Sequence variants of a minibinder against bacterial nicotinamidase

The target was a bacterial nicotinamidase: MSRAFLIVDIQNDFLPKGALGVAGGNAVIDPVNRILASVHFDLVIYTQDWHPEGHISFASSHPSGLVGASVETSYGTQILWPEHCVQNTHGAALSEKLRYPQTYEIWRKGTRPQIDSYSAFIEADRQTETGLAKRLKDAGITEIFIAGLATDFCVLWSALDAVKKGFKVTVIEDACAGIDIDGSLQKAIEAMQKAGVEFTNLQALIPDHTI

The starting binder was: PPKELSDEQLRAELQALFDEAAKTGGWAAFYLRMLKKLEESTSDPEMALRLQQAAVRKYRDYRASQ

Predicted complex (target, then binder):
């Protein structure tokens, strides 16, 4: 009955021309803004990758680290990236084109130097909770709508973890954009569907019935 | 099996990936595809490291010029 809108990582570094830009990423912003203007949510959450300098996910943090390669960590395998979403930088800022309702929250993730966090709910060690699930449950939220970047990474992991935490989860497909490496986009969609995640689109949420 | 490519051939392939990313802004895909191309196309780890580092520098220079 009570609904939250989870808007994942629409940050300058994940948009075109950013350090980890997603092709087509700019196209998710207008749908998000239109949904916020037309659909009621009891809670609106923006997530934000917010890495300290020297974060374990950066290739530059490892001797001879190669971007795209992996290293073994105490919590498992970590893919290495160029520096991105560094705290207090333009790259980490939420897009200036995002609109905000009168009340909203910003939830930062990936803030600890030695652990990454794709999911908005559980860090990469698959044990440390961000606190977002408790916040949503305390607010009486039973249903989460998800938009943002990237469908096959942070959106995927957030959707799966939200299902595991007992929420009804709906991903807004035309308000998400994926990277898609070796079929990773389709695999992510199938994994979410198998977990019971529902998919919708802008037209189903905001039908064009007046014009 | 993957073909072993020369330094010059690999630079041309990486340039094509770079140009696509510059056009689309798909830099996340560029890095993942670059690593895959290097792994498929050479067994020389020093050349792979040099080409990776050159591509990262090229991106940083490109971004600074924007």
């Amino acid at each position: 009955m009570s609904r939250a809108f989870l808007i994942v990582d629409i940050q300058n570094d994940f948009l075109p021309k950013g350090a980890l830009g997603v092709a087509g990423g700019n196209a998710v912003i207008d749908p998000v803004n239109r949904i916020l203007a037309s659909v009621h949510f009891d809670l609106v959450i923006y997530t934000q990758d917010w890495h300290p300098e020297g974060h374990i996910s950066f290739a530059s943090s490892h001797p001879s680290g190669l971007v795209g390669a992996s290293v073994e960590t105490s919590y498992g395998t970590q893919i290495l990236w160029p520096e991105h979403c560094v705290q207090n930088t333009h790259g980490a800022a939420l897009s200036e084109k995002l609109r905000y309702p009168q009340t909203y929250e910003i939830w930062r993730k990936g803030t600890r130097p030695q652990i990454d966090s794709y999911s908005a709910f559980i860090e990469a060690d698959r044990q440390t909770e961000t606190g977002l699930a408790k916040r949503l449950k305390d607010a009486g939220i039973t249903e989460i709508f998800i938009a943002g970047l990237a469908t096959d990474f942070c959106v995927l992991w957030s959707a799966l973890d939200a299902v595991k935490k007992g929420f009804k989860v709906t991903v807004i497909e035309d308000a998400c954009a994926g990277i898609d490496i070796d079929g990773s986009l389709q695999k992510a969609i199938e994994a979410m569907q198998k977990a019971g995640v529902e998919f919708t689109n802008l037209q189903a949420l905001i039908p064009d019935h007046t014009i | 099996p993957p073909k072993e490519l020369s330094d010059e051939q690999l630079r041309a392939e990486l340039q094509a990936l770079f140009d696509e990313a510059a056009k689309t802004g798909g830099w996340a895909a560029f890095y993942l595809r670059m690593l895959k191309k290097l792994e498929e196309s050479t067994s020389d780890p020093e050349m792979a490291l040099r080409l990776q580092q050159a591509a990262v520098r090229k991106y940083r220079d490109y971004r600074a010029s924007q």

The structures and binding effects described here, however plausible, were computed rather than measured.

The first mutant combined G25E, W27Y, L32Y and L35S, which left predicted affinity lower than that of the starting binder, the initial reference. Binder Y27 kept the backbone hydrogen bond to target G21 but lost target L20, while Y32 gave up target W81. The small S35 hydrogen-bonded to the target's G68 backbone but no longer covered A69, and the salt bridge from binder K36 to target D182 disappeared. These losses probably outweighed gains such as E25 meeting target P16, though no one replacement could be blamed.

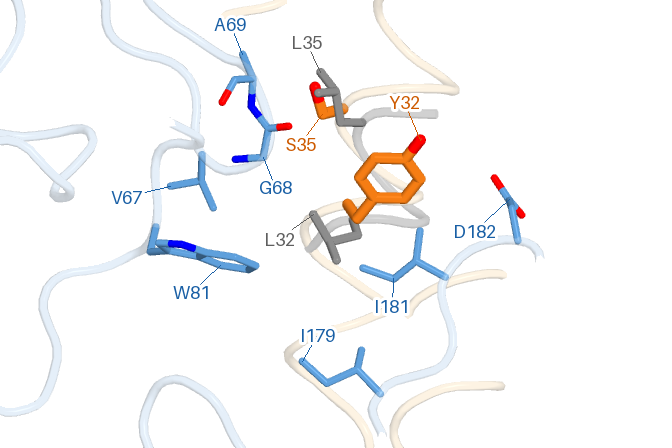
Binder L32Y and L35S near target G68, A69, W81 and I181, with old side chains gray, new ones orange and target residues blue. In every panel, a dashed line is a polar contact in that particular model; the text counts only contacts that most of the models share.

Carrying G25T, W27E, Y31L and L35N, the binder fell far short of the reference in modelled binding. E27 lost the tryptophan's contact with target L20, and T25 only grazed target A23. L31 still lay against target V67 and P82, and N35 added a hydrogen bond to the target's G68 backbone. Trading large hydrophobic side chains for smaller or polar ones may have buried less surface.

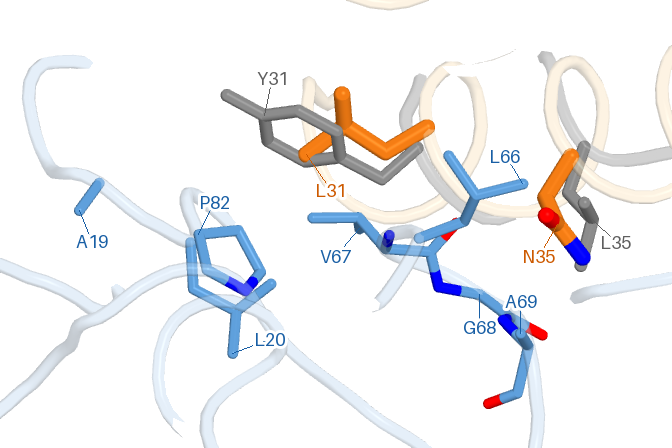
Binder L35N and Y31L with target L20, V67, G68, A69 and P82.

The R63Y form was predicted to grip the target more tightly, and became the reference. In the binder's third helix, arginine had only skimmed the target's K17 to A19 loop. Tyrosine settled against target K17, and binder Y59 gained contact with target G18. A ring can lie along the hydrocarbon part of a lysine, and removing a positive charge beside it may also have helped.

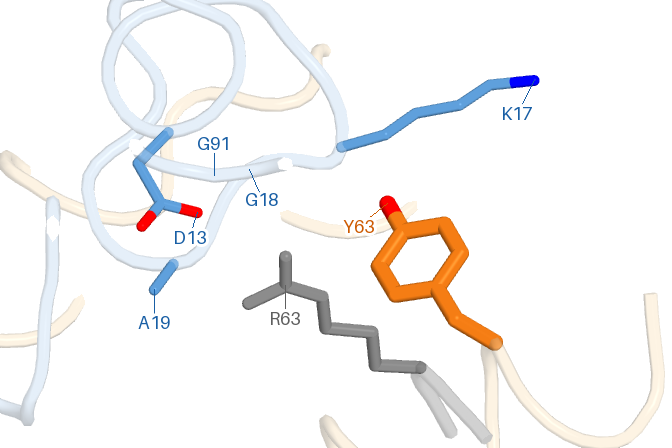
Binder R63Y beside target K17, G18 and A19.

Together, G26Q, A28Y, A29I and L32Y left computed affinity far lower. No reliable bound arrangement emerged, so there were no new contacts to read. In the reference, binder A28 sat against target L20 and I179, and binder L32 against target W81 and I181. Enlarging all four residues around the start of the second helix plausibly overcrowded this close approach.

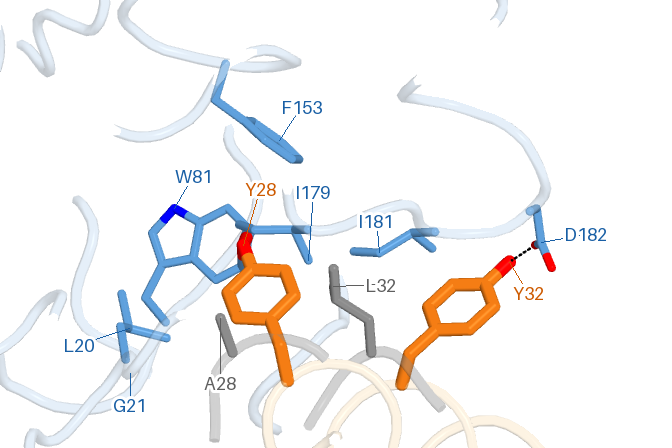
Binder A28Y and L32Y with target L20, W81, I179 and I181.

A mutant with T24Y, G26Y, W27E and R33Y also underperformed the reference by a wide margin in predicted binding, and could not be placed on the target with confidence. Binder W27 had touched target K17 and shared a backbone hydrogen bond with target G21, while R33 had reached target D180 and I181. Losing those side chains, or the flexibility of the binder's loop glycine, could have contributed.

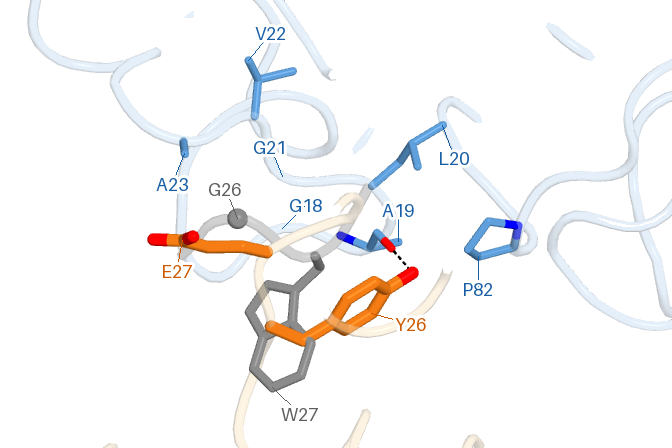
Binder W27E and G26Y with the target loop from G18 to A23.

The Q52N form was expected to hold the target more tightly, and was carried forward with Y63. Like glutamine, asparagine in the third helix rested on target L66 and V67 and hydrogen-bonded to the V67 backbone. The new contact was between binder V56 and target V67, suggesting that the shorter amide let the helix sit closer.

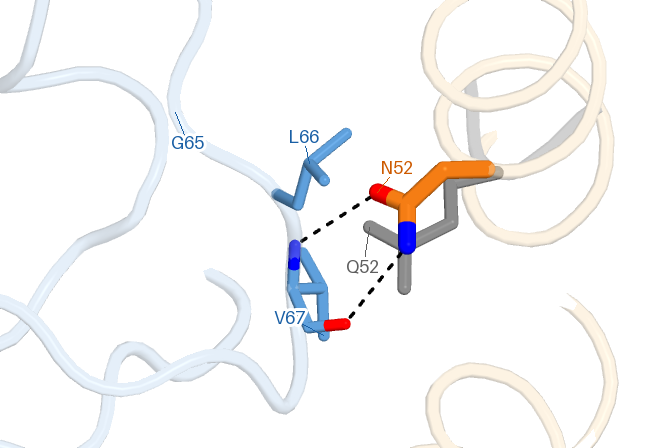
Binder Q52N beside target G65, L66 and V67.

A29I seemed to leave predicted affinity about where it was. Isoleucine in the second helix reached target I179, which alanine had hardly touched, and binder G25 gained a backbone hydrogen bond with target K17. However, binder R33 lost target D180 and I181, so the changes may have cancelled. The reference kept alanine.

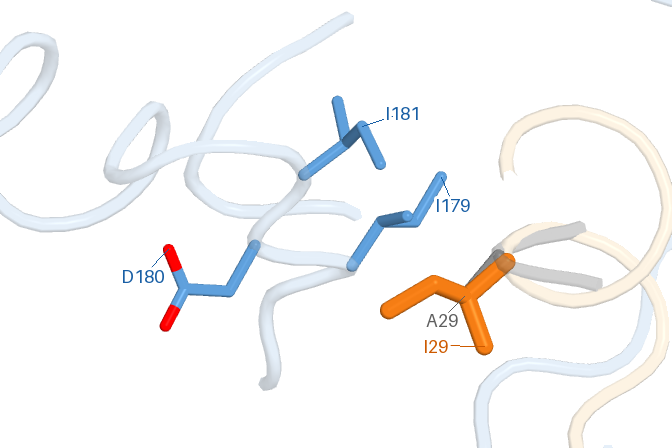
Binder A29I near target I179, D180 and I181.

With A28V, the binder roughly matched the reference in modelled binding, and the replacement was not kept. Valine preserved the contacts with target L20 and I179 and the backbone bond to G21, and also touched target W81. There was apparently room for a slightly larger side chain, but no reward for it.

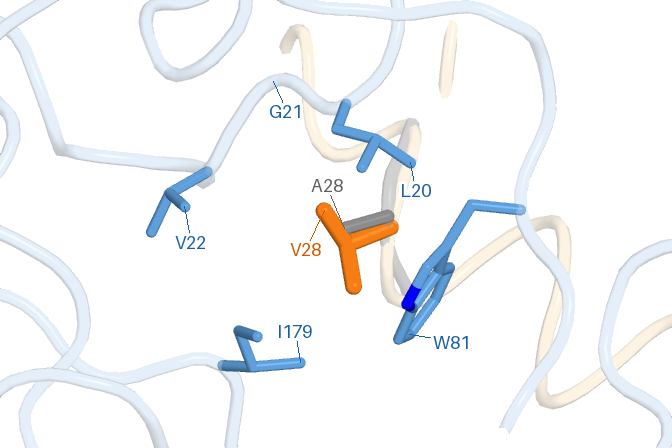
Binder A28V among target L20, G21, W81 and I179.

The Y59E form was predicted to grip about as tightly, leaving the reference unchanged. The third-helix tyrosine had hydrogen-bonded to the target backbone at K17, G18 and A19, whereas glutamate merely leaned on A19. Those bonds may have been worth little, as often happens where water can substitute.

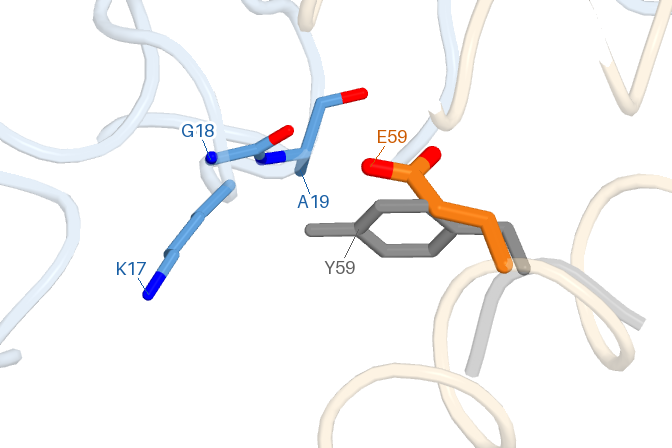
Binder Y59E beside target K17, G18 and A19.

Combining G25A, L32Y, R33M and Y63N lowered computed affinity. Binder Y32 lost target G68 and W81, M33 made no lasting contact, and the salt bridge from binder K36 to target D182 broke. A25 reaching target P16 and N63 bonding to the target's K17 backbone did not compensate. The first mutant had also lost W81 and the salt bridge, which cast suspicion on the shared L32Y without isolating it.

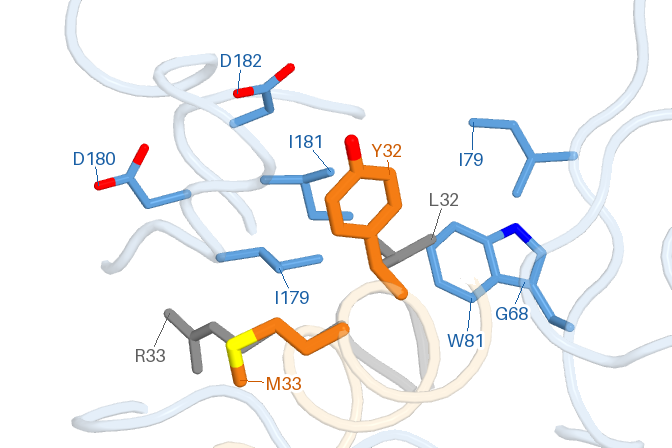
Binder L32Y and R33M with target W81, D180, I181 and D182.

The binder carrying L35Y was about level with the reference in predicted binding, so leucine stayed. Both side chains reached from the second helix to target L66, G68 and A69. This patch appeared open enough to accept a ring without gaining from it.

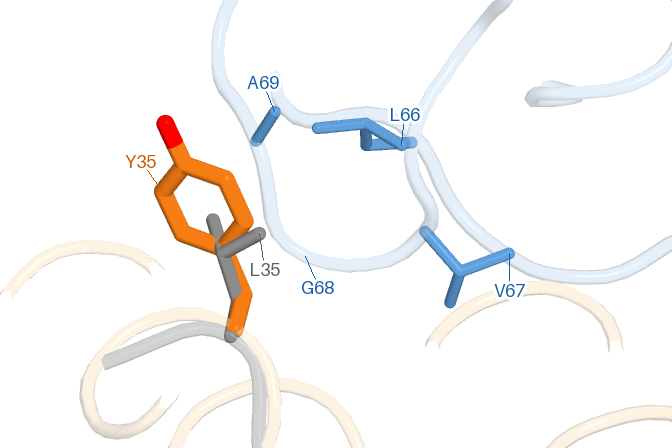
Binder L35Y against target L66 through A69.

The R33F form was modelled as gripping far less tightly. Phenylalanine in the second helix kept contact with target I181 but could not supply arginine's hydrogen bond to the target's D180 backbone. That small change in contacts did not by itself explain so large a drop.

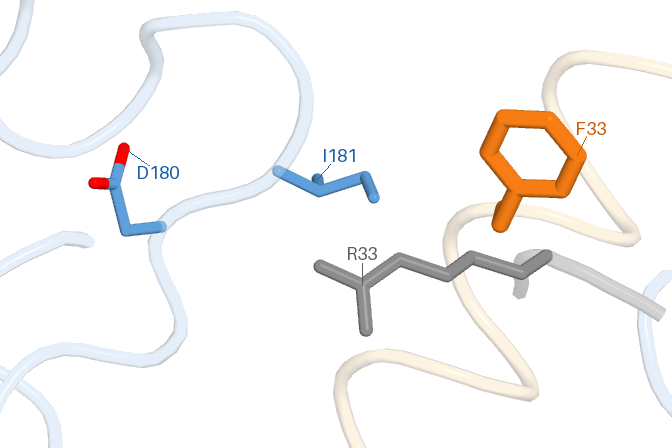
Binder R33F beside target D180 and I181.

Y59I appeared to leave computed affinity unchanged, and was not adopted. Isoleucine made no consistent target contact, while binder Y31 picked up target L20 and a hydrogen bond to the target's A19 backbone. Again the bonds made by Y59 looked dispensable, perhaps because other residues compensated.

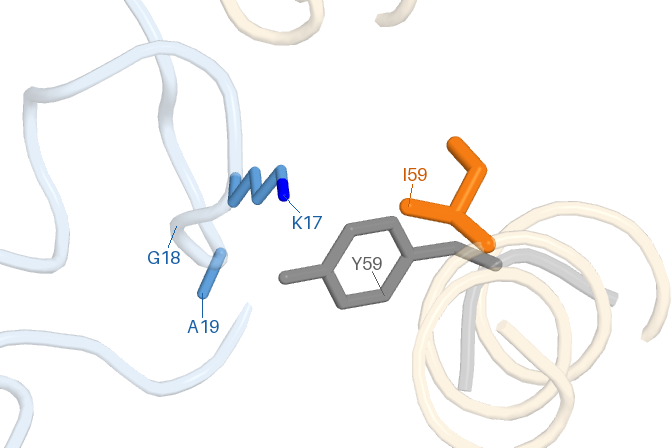
Binder Y59I with target K17, G18 and A19.

With R33L, the binder about equalled the reference in predicted binding, and arginine was retained. Leucine, like phenylalanine, touched target I181 and lacked the bond to target D180. The missing bond was therefore an unlikely cause of the R33F result, and a poor fit of the rigid ring seemed more plausible.

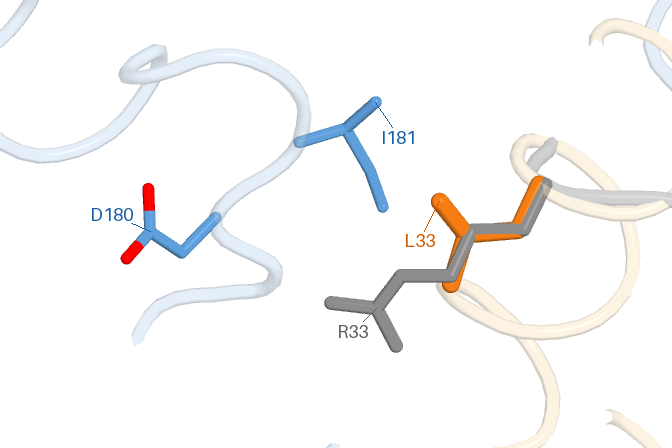
Binder R33L beside target D180 and I181.

The A48V form was expected to hold on about as tightly, and was set aside. Valine in the third helix made firmer contact with target L66 than alanine had, but this addition at the edge of the site apparently mattered little.

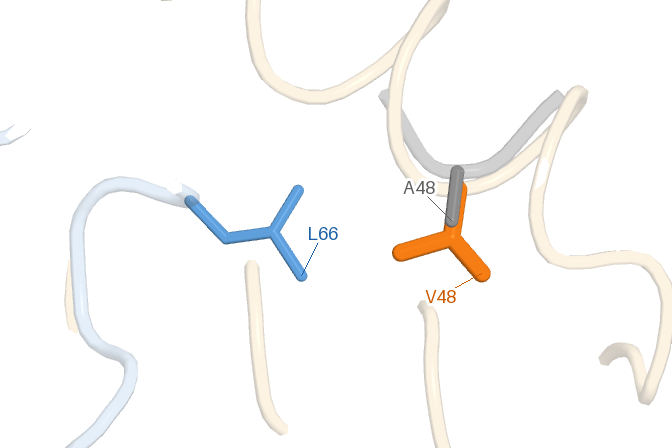
Binder A48V next to target L66.

T24D, L35Y, Y59V and Y63L together raised predicted affinity, and this mutant became the reference. D24, in the first helix, now rested against target A23. Y35 and L63 kept their predecessors' partners, while V59 let go of the target. Binder W27 and Y31 gained contact with target G21 and L20, respectively. Since L35Y and other replacements at 59 had been neutral alone, the gain may have come from D24, L63 or the combination.

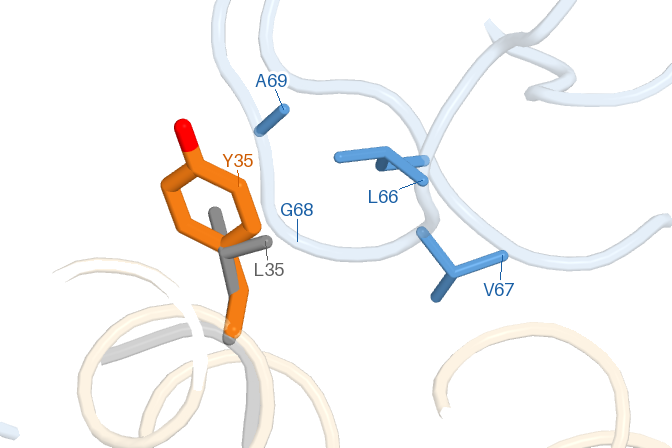
Binder L35Y with target L66, V67, G68 and A69.

Bearing A16R, Y35I, E39Q and L51A, the binder roughly matched that reference in modelled binding, and none of these was kept. I35 covered target L66, G68 and A69 as tyrosine had. Binder positions 16, 39 and 51 had no persistent target contact before or after, consistent with the neutral result.

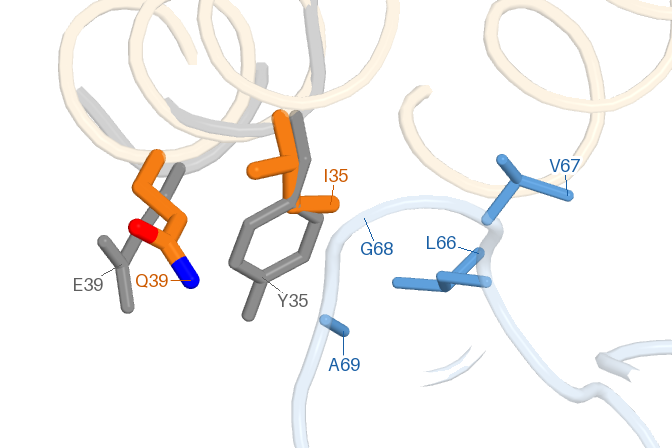
Binder Y35I and E39Q with target L66 through A69.

The best design overall carried T24D, L35Y, Q52N, Y59V and R63L relative to the start. It was predicted to bind far better than the starting binder, with a confidently modelled interface: PPKELSDEQLRAELQALFDEAAKDGGWAAFYLRMYKKLEESTSDPEMALRLNQAAVRKVRDYLASQ

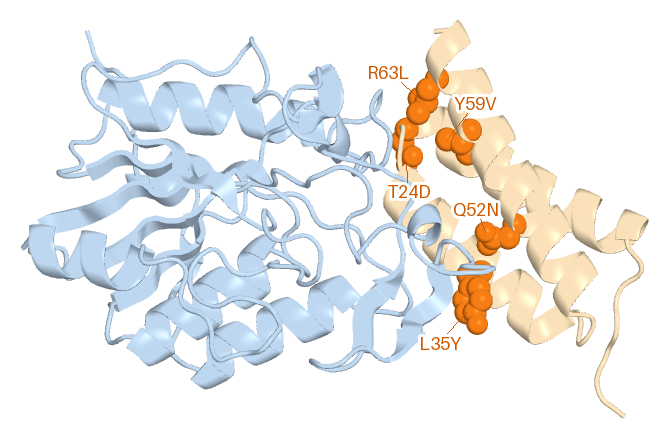
The whole final complex, with the target pale blue, the binder pale orange and side chains that differ from the start as orange spheres.

The predictions favored a binder that laid hydrophobic side chains on the target's loops and hydrogen-bonded to their backbone. The binder's second helix carried most of the interface. W27 and a small residue at 28, alanine or valine, made backbone bonds to target G21, Y31 covered target L20, V67 and P82, and L32 met target W81 and I181. Binder K36 paired with target D182. Position 33 accepted arginine or leucine, and position 35 accepted leucine, isoleucine or tyrosine.

In the third helix, the predictions preferred asparagine at 52 against target V67 and an uncharged, bulky residue at 63 against target K17, while 59 was permissive. They clearly disfavored phenylalanine at 33. With less certainty, because these replacements came in groups, they also argued against tyrosine at 32, bulky residues at 26 and 28, small polar residues at 35, and giving up W27.